The target was an anti-sigma factor antagonist from Succinivibrionaceae. Its site consisted of helices and adjoining loops that presented a hydrophobic surface bordered by charged residues.

Target sequence: MQVTTSKLENKTLFAIDGRIDATTAPQLENTMLGKTQEASEAVLVDFSNVEYISSAGLRTMLKLAKLCNSKKLALRLFGLKPNVLEVFKVSGFSGIIKINADLNEALSSL

Starting sequence of the 92-residue minibinder: SEERERKREEKERERRKMKKLRKLLKKNKDDEDDDPDIDAREAILKNIAKLLFDVVADEEEDEDVDEEELNKLFDAYYKYVEKVIKKRRKKQ

Here is the predicted structure of the unmutated complex.
């Protein structure tokens, strides 16, 4: 699992590649929560290369959502594959975290 | 003092949130053997997700025992999510 961080204007973009599970979630959490401390305006997370998400992954995303809320940062996930999107919908996380189809829709929703 | 009273009120609110979370997870466990309405199960899971959101950051400074219980509750929650997903896929 690899996570890359980039800036898009005043927004922070994380791109995740691979599986988000108990063995990979700590690295993802440290990177996203650390970089989000310095973020402004919005945090965008590209899920297009994410094949799987476990309970540890959902907990990590919840922590990110809480941090963004406390810092008054918008948070958007996008590009979720159907199996991963189903996890977010059934769990009810799609009612807590805004999910868009792609980057353009995420940006338009800000 | 006002700060001590405010902290005591915050801890009591957190206890109520944790109690409600435990109750919802237990209720879902008890209903698991019935032929559940999938939409009703997803509505309950949505409420659990909101409670999890409320407690996660509030417990960053809490004792290790509270964090361990939250981890166990989250794992129980996710197992139930997986069961609901499996049932959805069988009915499709």
């Amino acid at each position: 699992m690899q996570v890359t961080t980039s800036k898009l204007e005043n927004k922070t973009l994380f791109a995740i590649d691979g599986r988000i599970d108990a063995t990979t979630a700590p690295q993802l959490e440290n990177t996203m929560l650390g970089k989000t401390q310095e973020a402004s305006e919005a945090v965008l997370v590209d899920f297009s290369n994410v094949e799987y998400i476990s309970s540890a992954g959902l907990r990590t995303m919840l922590k990110l959502a809480k941090l963004c809320n406390s810092k008054k940062l918008a948070l958007r996930l996008f590009g979720l594959k159907p199996n991963v999107l189903e996890v977010f919908k059934v769990s009810g996380f799609s009612g807590i975290i805004k999910i868009n189809a792609d980057l353009n829709e995420a940006l338009s929703s800000l | 003092s006002e700060e001590r009273e405010r902290k005591r009120e915050e801890k009591e609110r957190e206890r109520r949130k944790m109690k409600k979370l435990r109750k919802l997870l237990k209720k879902n466990k008890d209903d698991e053997d019935d032929d559940p309405d999938i939409d009703a199960r997803e509505a309950i899971l949505k409420n659990i997700a909101k409670l999890l959101f409320d407690v996660v950051a509030d417990e960053e400074e809490d004792e290790d025992v509270d964090e361990e219980e939250l981890n166990k509750l989250f794992d129980a929650y996710y197992k139930y999510v997986e069961k609901v997903i499996k049932k959805r896929r069988k009915k499709q």

All structures and binding outcomes were computational estimates, and none was measured. Target residues are labelled as such, and all others belong to the binder.

In the starting model, Phe53 on the binder's helix 2 lay against target Leu62, Ala65, Lys66, Asn69 and Ile96. Helix 3 ran across the site, from Asn71 at target Arg59 to Arg88 and Arg89 at target Glu86. Each candidate was built on the running best, initially this design, and its substitutions were kept only if predicted binding improved.

When it came to Leu52Thr/Phe74Met, predicted binding got worse. On helix 2, Thr52 met target Phe93, whereas leucine had only grazed target Leu62. On helix 3, Met74 kept the phenyl ring's contacts with target Arg59 and Phe93 but lost target Leu58 and Leu62. Thinner hydrophobic packing may have been responsible, although Arg88 also lost its salt bridge.

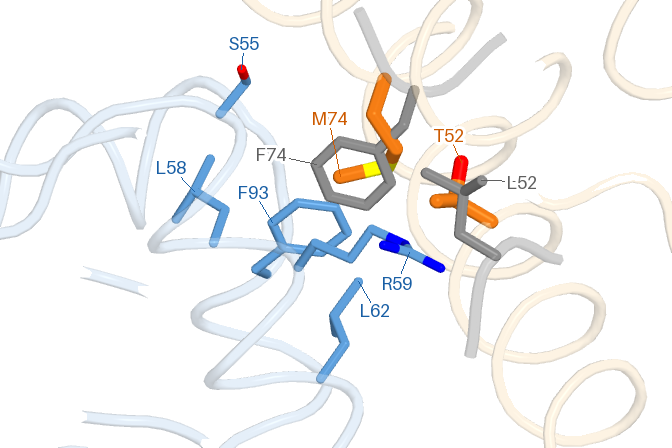
Leu52Thr and Phe74Met are shown with target Leu58, Arg59, Leu62 and Phe93, with old side chains gray, new ones orange and target residues blue. Throughout, dashed lines are the polar contacts of just the one model drawn; the text follows the consensus of the predictions, so the two can differ.

Carrying Asn71Ala/Tyr77Phe/Glu82Met, all on helix 3, the binder was predicted to bind better than the running best. Ala71 gave up a hydrogen bond to target Arg59, and Phe77 gave up one to the backbone of target Ser91 while still resting on target Ser91 and Phe93. Met82 brushed target Val87, where glutamate had made no lasting contact. Elsewhere, Glu67 gained a salt bridge to target Lys63, and Tyr78 added packing against target Ile53. A less polar helix may have suited this hydrophobic surface, but no single substitution could be credited. All three were carried forward.

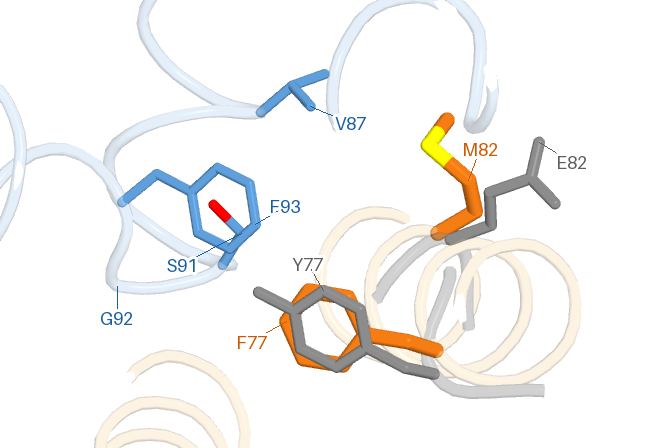
Tyr77Phe and Glu82Met are shown with target Val87, Ser91 and Phe93.

Ala49Val/Asp54Glu had essentially no effect on predicted binding. On helix 2, the larger Val49 added target Ile96 to its contacts with target Gly92 and Phe93, while position 54 lost its backbone hydrogen bond to target Lys66. The gain and loss may have offset each other.

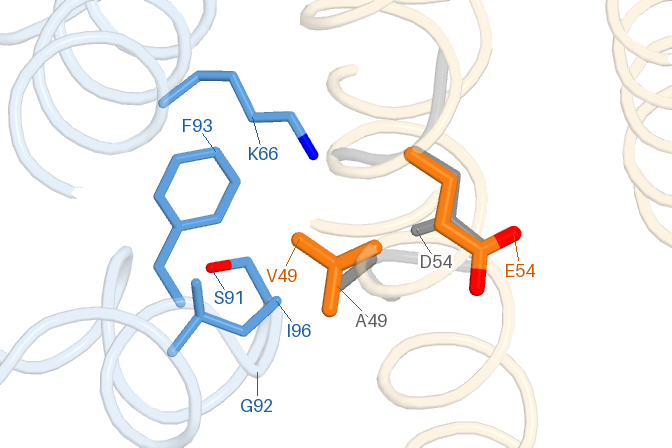
Ala49Val and Asp54Glu are shown with target Lys66, Phe93 and Ile96.

Glu59Leu/Phe74Met/Phe77Gln weakened modelled binding to the target. Loop position 59 had no stable contact before or after, and Met74 retained the ring's partners. Gln77 formed a hydrogen bond to the backbone of target Ser91 but no longer packed against target Ser91 or Phe93, suggesting that a polar bond was a poor exchange for aromatic packing.

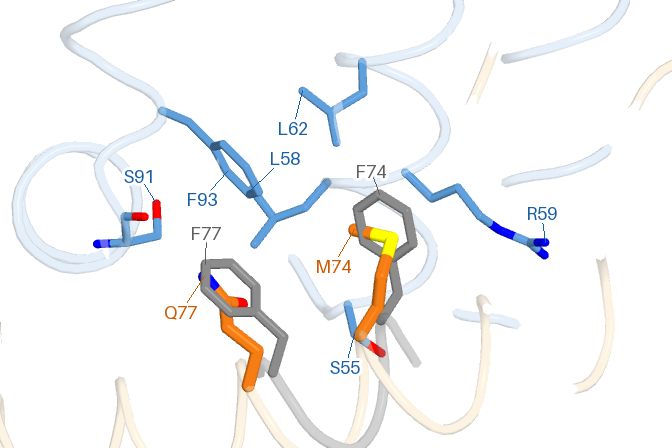
Phe74Met and Phe77Gln are shown with target Leu58, Leu62, Ser91 and Phe93.

Where Lys46Ala/Phe74Met was made, predicted affinity was preserved. Position 46 on helix 2 only skimmed target Ser91 and Gly92 with either side chain. Met74 held target Leu58 and Arg59 but released target Leu62 and Phe93. This tolerance suggested that the earlier losses involving Phe74Met owed something to the accompanying substitutions.

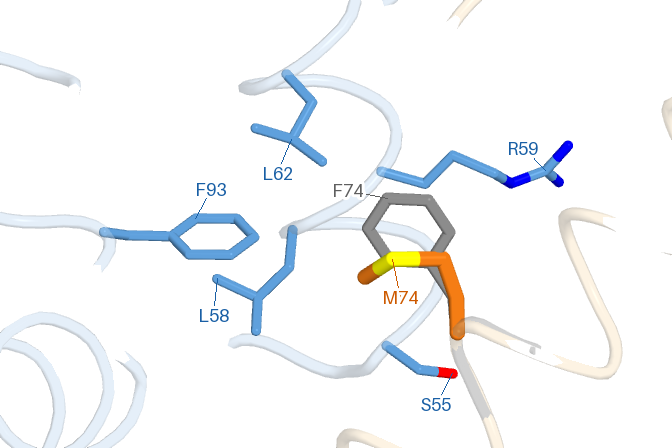
Phe74Met is shown with target Leu58, Arg59, Leu62 and Phe93.

With Lys46Ile/Met82Ala/Arg89Leu, computed binding got worse. Ile46 remained peripheral, and Ala82 lost the light contact with target Val87. Near the end of helix 3, uncharged Leu89 could not keep the salt bridge to target Glu86. That loss may have contributed, even though Arg88 regained its own bridge to the same residue.

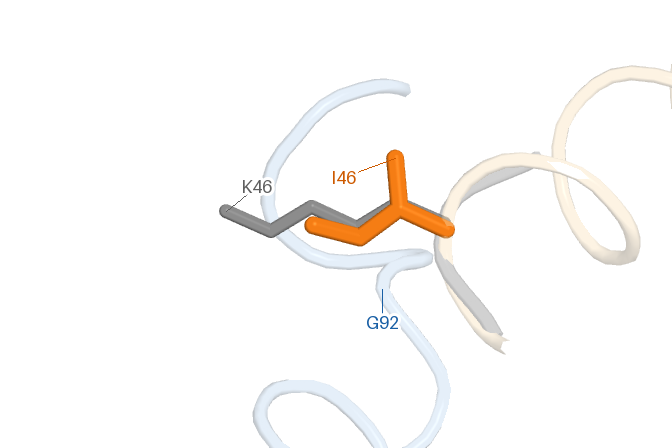
Lys46Ile is shown with target Gly92.

Carrying Leu45Ile/Phe74Ala/Ile85Val, the binder was expected to bind worse than the running best. Position 45 on helix 2 moved from target Val90 to target Ser91, and the shorter Val85 on helix 3 no longer reached target Val87. Ala74 lost the ring's packing against target Leu58, Arg59, Leu62 and Phe93. The smaller side chains probably left the hydrophobic surface less well covered.

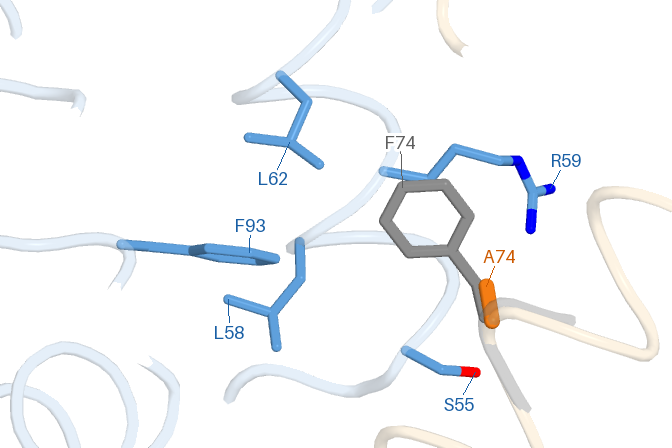
Phe74Ala is shown with target Leu58, Arg59, Leu62 and Phe93.

Phe53Gln/Arg89Ser greatly weakened predicted binding. Polar Gln53 retained target Ile96 but lost target Leu62, Ala65 and Lys66, and the backbone hydrogen bonds from positions 53 and 54 to that lysine disappeared. Ser89 also forfeited the salt bridge to target Glu86. Loosening both ends of the interface could account for the size of the drop.

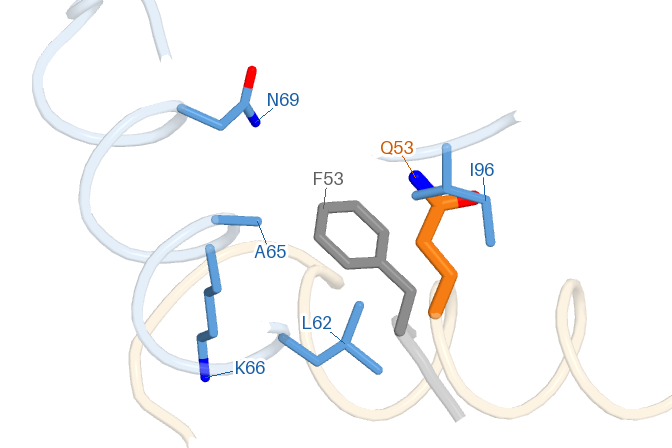
Phe53Gln is shown with target Leu62, Ala65, Lys66 and Ile96.

Glu67Leu/Ala71Trp/Phe74Tyr weakened computed binding to the target. Early in helix 3, Leu67 lost the salt bridge to target Lys63 and a backbone hydrogen bond to target Arg59. Trp71 spread over target Ser55, Leu58, Arg59 and Phe93, while Tyr74 bonded to the backbone of target Ser91 and packed only against target Phe93. The binder shifted and Val56 lost its packing, suggesting that the added bulk displaced useful contacts.

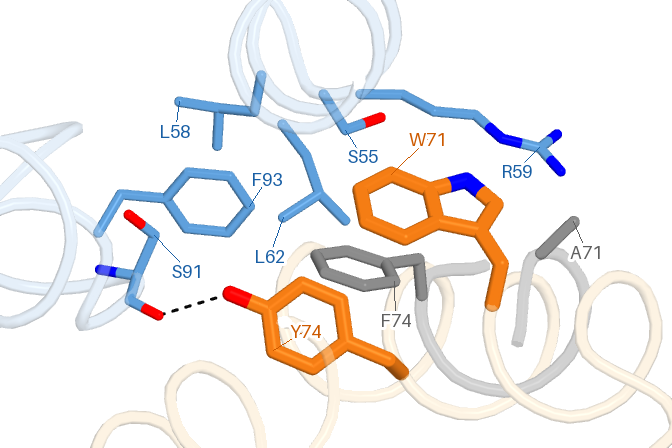
Ala71Trp and Phe74Tyr are shown with target Leu58, Arg59, Ser91 and Phe93, with the old binder laid onto the new pose.

Where Asp54Glu/Lys87Ile was made, predicted affinity climbed. Glu54 kept the backbone hydrogen bond to target Lys66, and position 87 on helix 3 made no stable target contact in either form. Arg88 regained its salt bridge to target Glu86, which may have helped, but the substituted residues' own contacts did not explain the gain. This candidate became the running best.

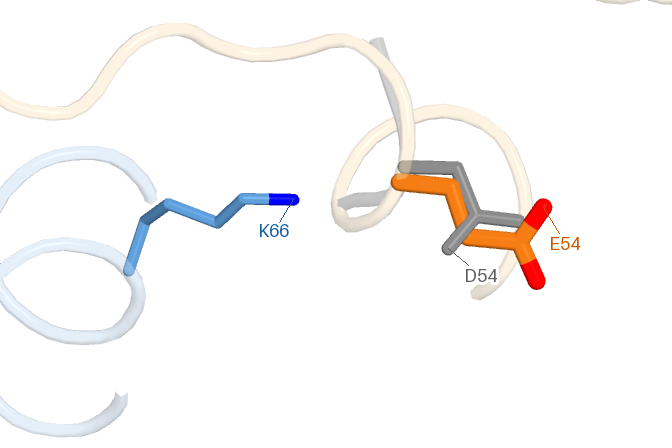
Asp54Glu is shown with target Lys66.

When it came to Leu45Phe/Phe53Leu/Ala57Arg, predicted binding stayed about where it was. Phe45 added target Ser91 to its contact with target Val90, and Arg57, in the loop between helices 2 and 3, just reached target Lys63. Leu53 reproduced the phenylalanine's contacts, suggesting that a sizeable hydrophobic side chain could serve there without being aromatic.

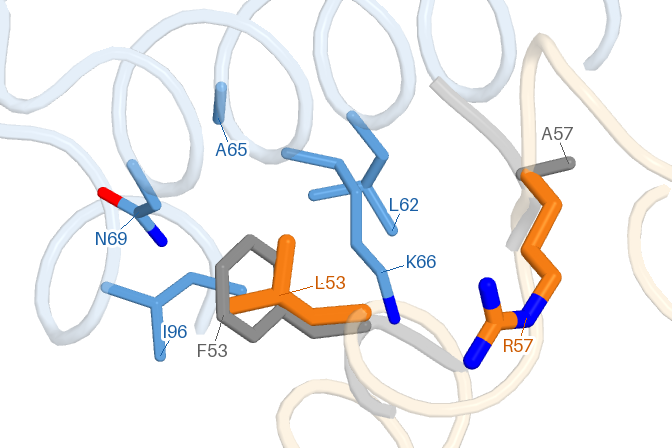
Phe53Leu and Ala57Arg are shown with target Leu62, Ala65, Lys66 and Ile96.

Carrying Val56Asp/Tyr78Val/Arg88His, the binder was predicted to bind far worse than the running best. It could not be placed reliably on the target, so its new contacts were unknown. Val56 in the loop had rested on target Leu62 and Lys63, and Arg88 had paired with target Glu86. Tyr78 had covered target Ile53, Ser54, Ser55 and Leu58 and hydrogen-bonded to the backbone of that isoleucine. Disrupting any of these could have contributed.

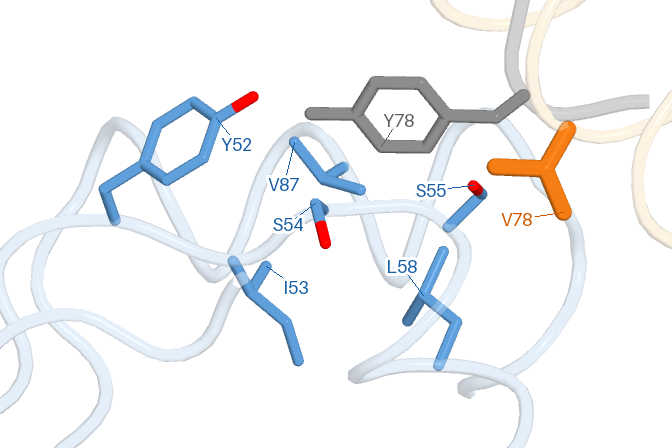
Tyr78Val is shown with target Ile53, Ser54, Ser55 and Leu58.

Lys46Ala/Ala57Glu had no appreciable effect on modelled binding. Ala46 skimmed target Ser91 and Gly92 as lysine had. Glu57 approached target Lys63 and Lys66 without forming a salt bridge, which may be why its complementary charge brought no benefit.

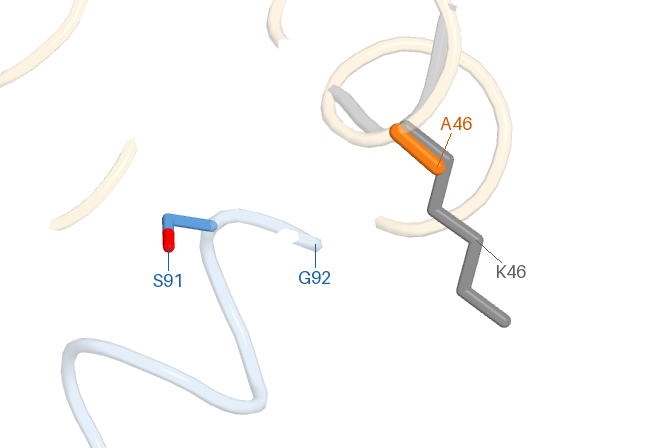
Lys46Ala is shown with target Ser91 and Gly92.

Ala49Ser/Glu67Pro/Ala71Leu left predicted binding to the target about unchanged. Ser49 stayed against target Phe93 and added a hydrogen bond to the backbone of target Ser91. Pro67 lost the salt bridge that Glu67 now made with target Arg59. In possible compensation, Leu71 leaned on that arginine, and Glu59 paired with target Arg59 and Lys63.

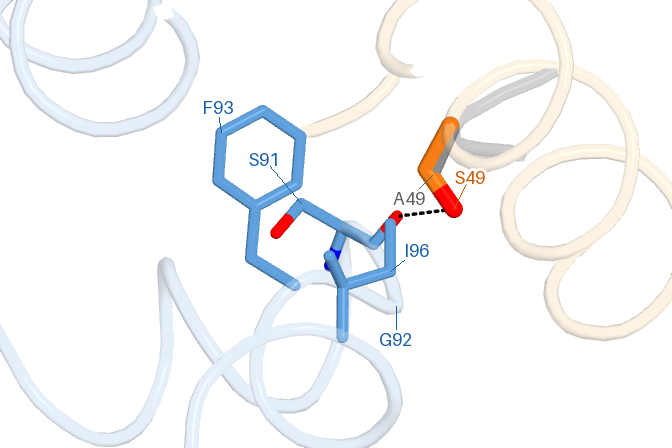
Ala49Ser is shown with target Ser91 and Phe93.

Where Val56Ala/Ala57Ile/Ile85Met was made, computed affinity slipped. Ala56 lost valine's packing against target Leu62 and Lys63, while Ile57 gained contact with target Arg59 and Lys63. Met85 retained target Glu86, Val87 and Val90. The new loop contacts apparently did not replace the old, although a poorer fit of methionine could not be excluded.

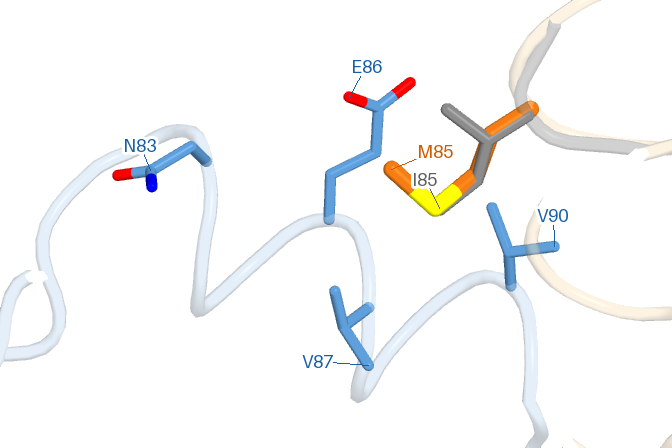
Ile85Met is shown with target Glu86, Val87 and Val90.

With Leu52Ile/Ala57Glu, predicted binding got much worse. Ile52 only grazed target Leu62 and Phe93, as Glu57 did target Lys66 and Asn69. A backbone hydrogen bond to target Lys66 passed from Phe53 to Val56. These modest changes did not explain so large a loss. Because Ala57Glu had been tolerated earlier, the likelier cause was Ile52, whose branching near the backbone may have disturbed helix 2.

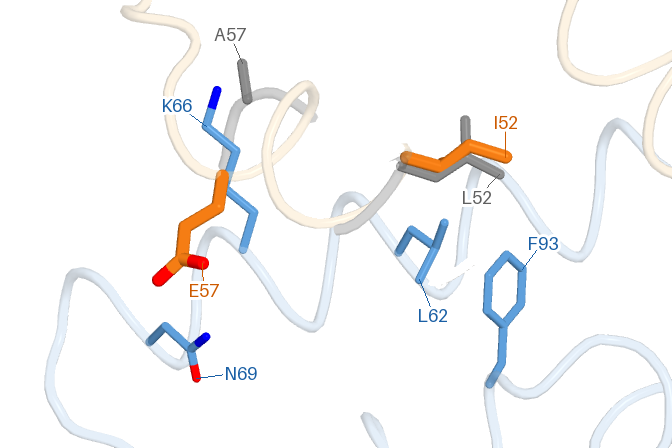
Leu52Ile and Ala57Glu are shown with target Leu62, Lys66, Asn69 and Phe93, with the old binder laid onto the new pose.

Carrying Tyr78Asp/Val81Phe, the binder was expected to bind far worse than the running best. No dependable model of the complex emerged. Aspartate replaced a broad ring with a short, charged group, and phenylalanine added bulk where Val81 had fitted against target Val90 and Ser91. Either could have unseated helix 3.

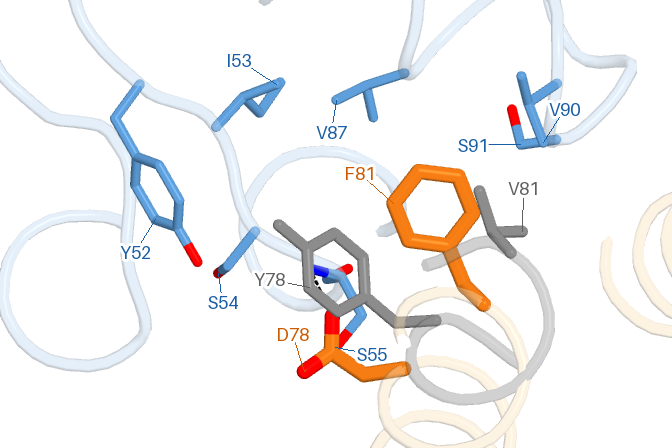
Tyr78Asp and Val81Phe are shown with target Ile53, Ser55, Val90 and Ser91.

Glu59Asp/Tyr78Leu/Val81His sharply weakened predicted binding, and the binder's placement was again uncertain. Glu59 had made no stable contact, which pointed to the helix 3 substitutions. Leucine lacked tyrosine's ring and hydroxyl, and histidine was larger and more polar than valine, but their effects could not be separated.

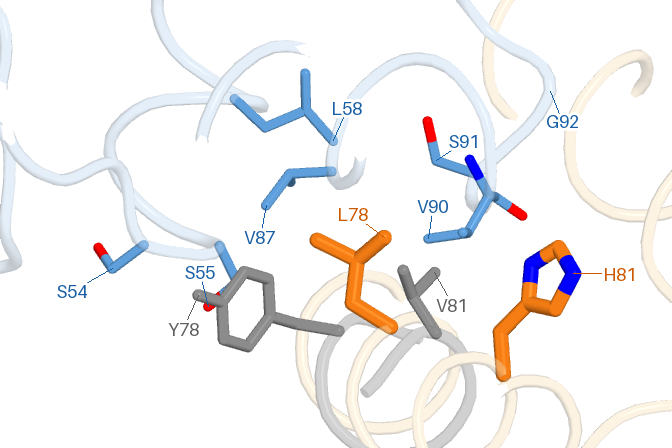
Tyr78Leu and Val81His are shown with target Ser54, Leu58, Val90 and Ser91.

Glu67Gln/Arg88Met left computed binding to the target essentially unchanged. Gln67 replaced the salt bridge to target Arg59 with a hydrogen bond. Met88 lost the bridge to target Glu86 but kept the packing against target Val90. Neither charge appeared essential when these contacts remained.

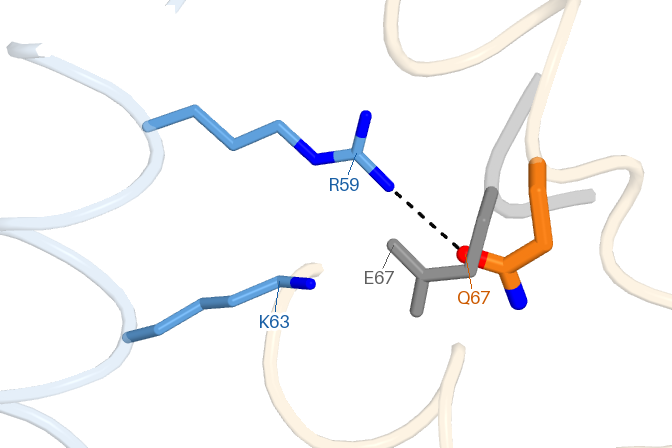
Glu67Gln is shown with target Arg59 and Lys63.

The best design overall carried Asp54Glu/Asn71Ala/Tyr77Phe/Glu82Met/Lys87Ile. It was predicted to bind better than the starting design, and its interface was modelled with confidence.

Final sequence: SEERERKREEKERERRKMKKLRKLLKKNKDDEDDDPDIDAREAILKNIAKLLFEVVADEEEDEDVDEEELAKLFDAFYKYVMKVIKIRRKKQ

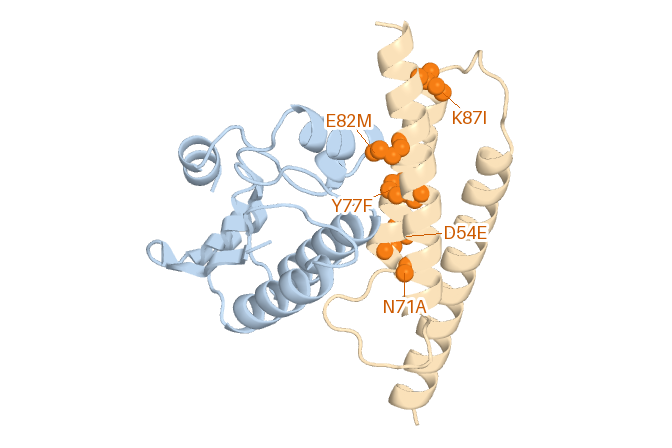
The whole final complex is shown with the target pale blue, the binder pale orange and the side chains that differ from the start as orange spheres.

The predictions favored broad hydrophobic coverage of this target, although the grouped substitutions made each positional preference an inference. On helix 2 and the following loop, they favored phenylalanine or leucine at 53 and valine at 56, both against target Leu62. On helix 3, they favored phenylalanine at 74, with methionine sometimes tolerated, and phenylalanine at 77 against target Phe93. Tyr78 supplied packing and a hydrogen bond at target Ile53, while compact Val81 joined Leu45, Val84 and Ile85 around target Val90. At the charged border, the predictions supported keeping Arg89 opposite target Glu86, whereas the charges at 46, 67 and 88 appeared dispensable. The changes to avoid, on this evidence, were replacing Tyr78 and Val81 together, putting glutamine at 53 or 77, shrinking 56 or 74 to alanine, crowding 71 and 74 with larger rings, and exchanging Leu52 for threonine or isoleucine despite its slight contact with the target.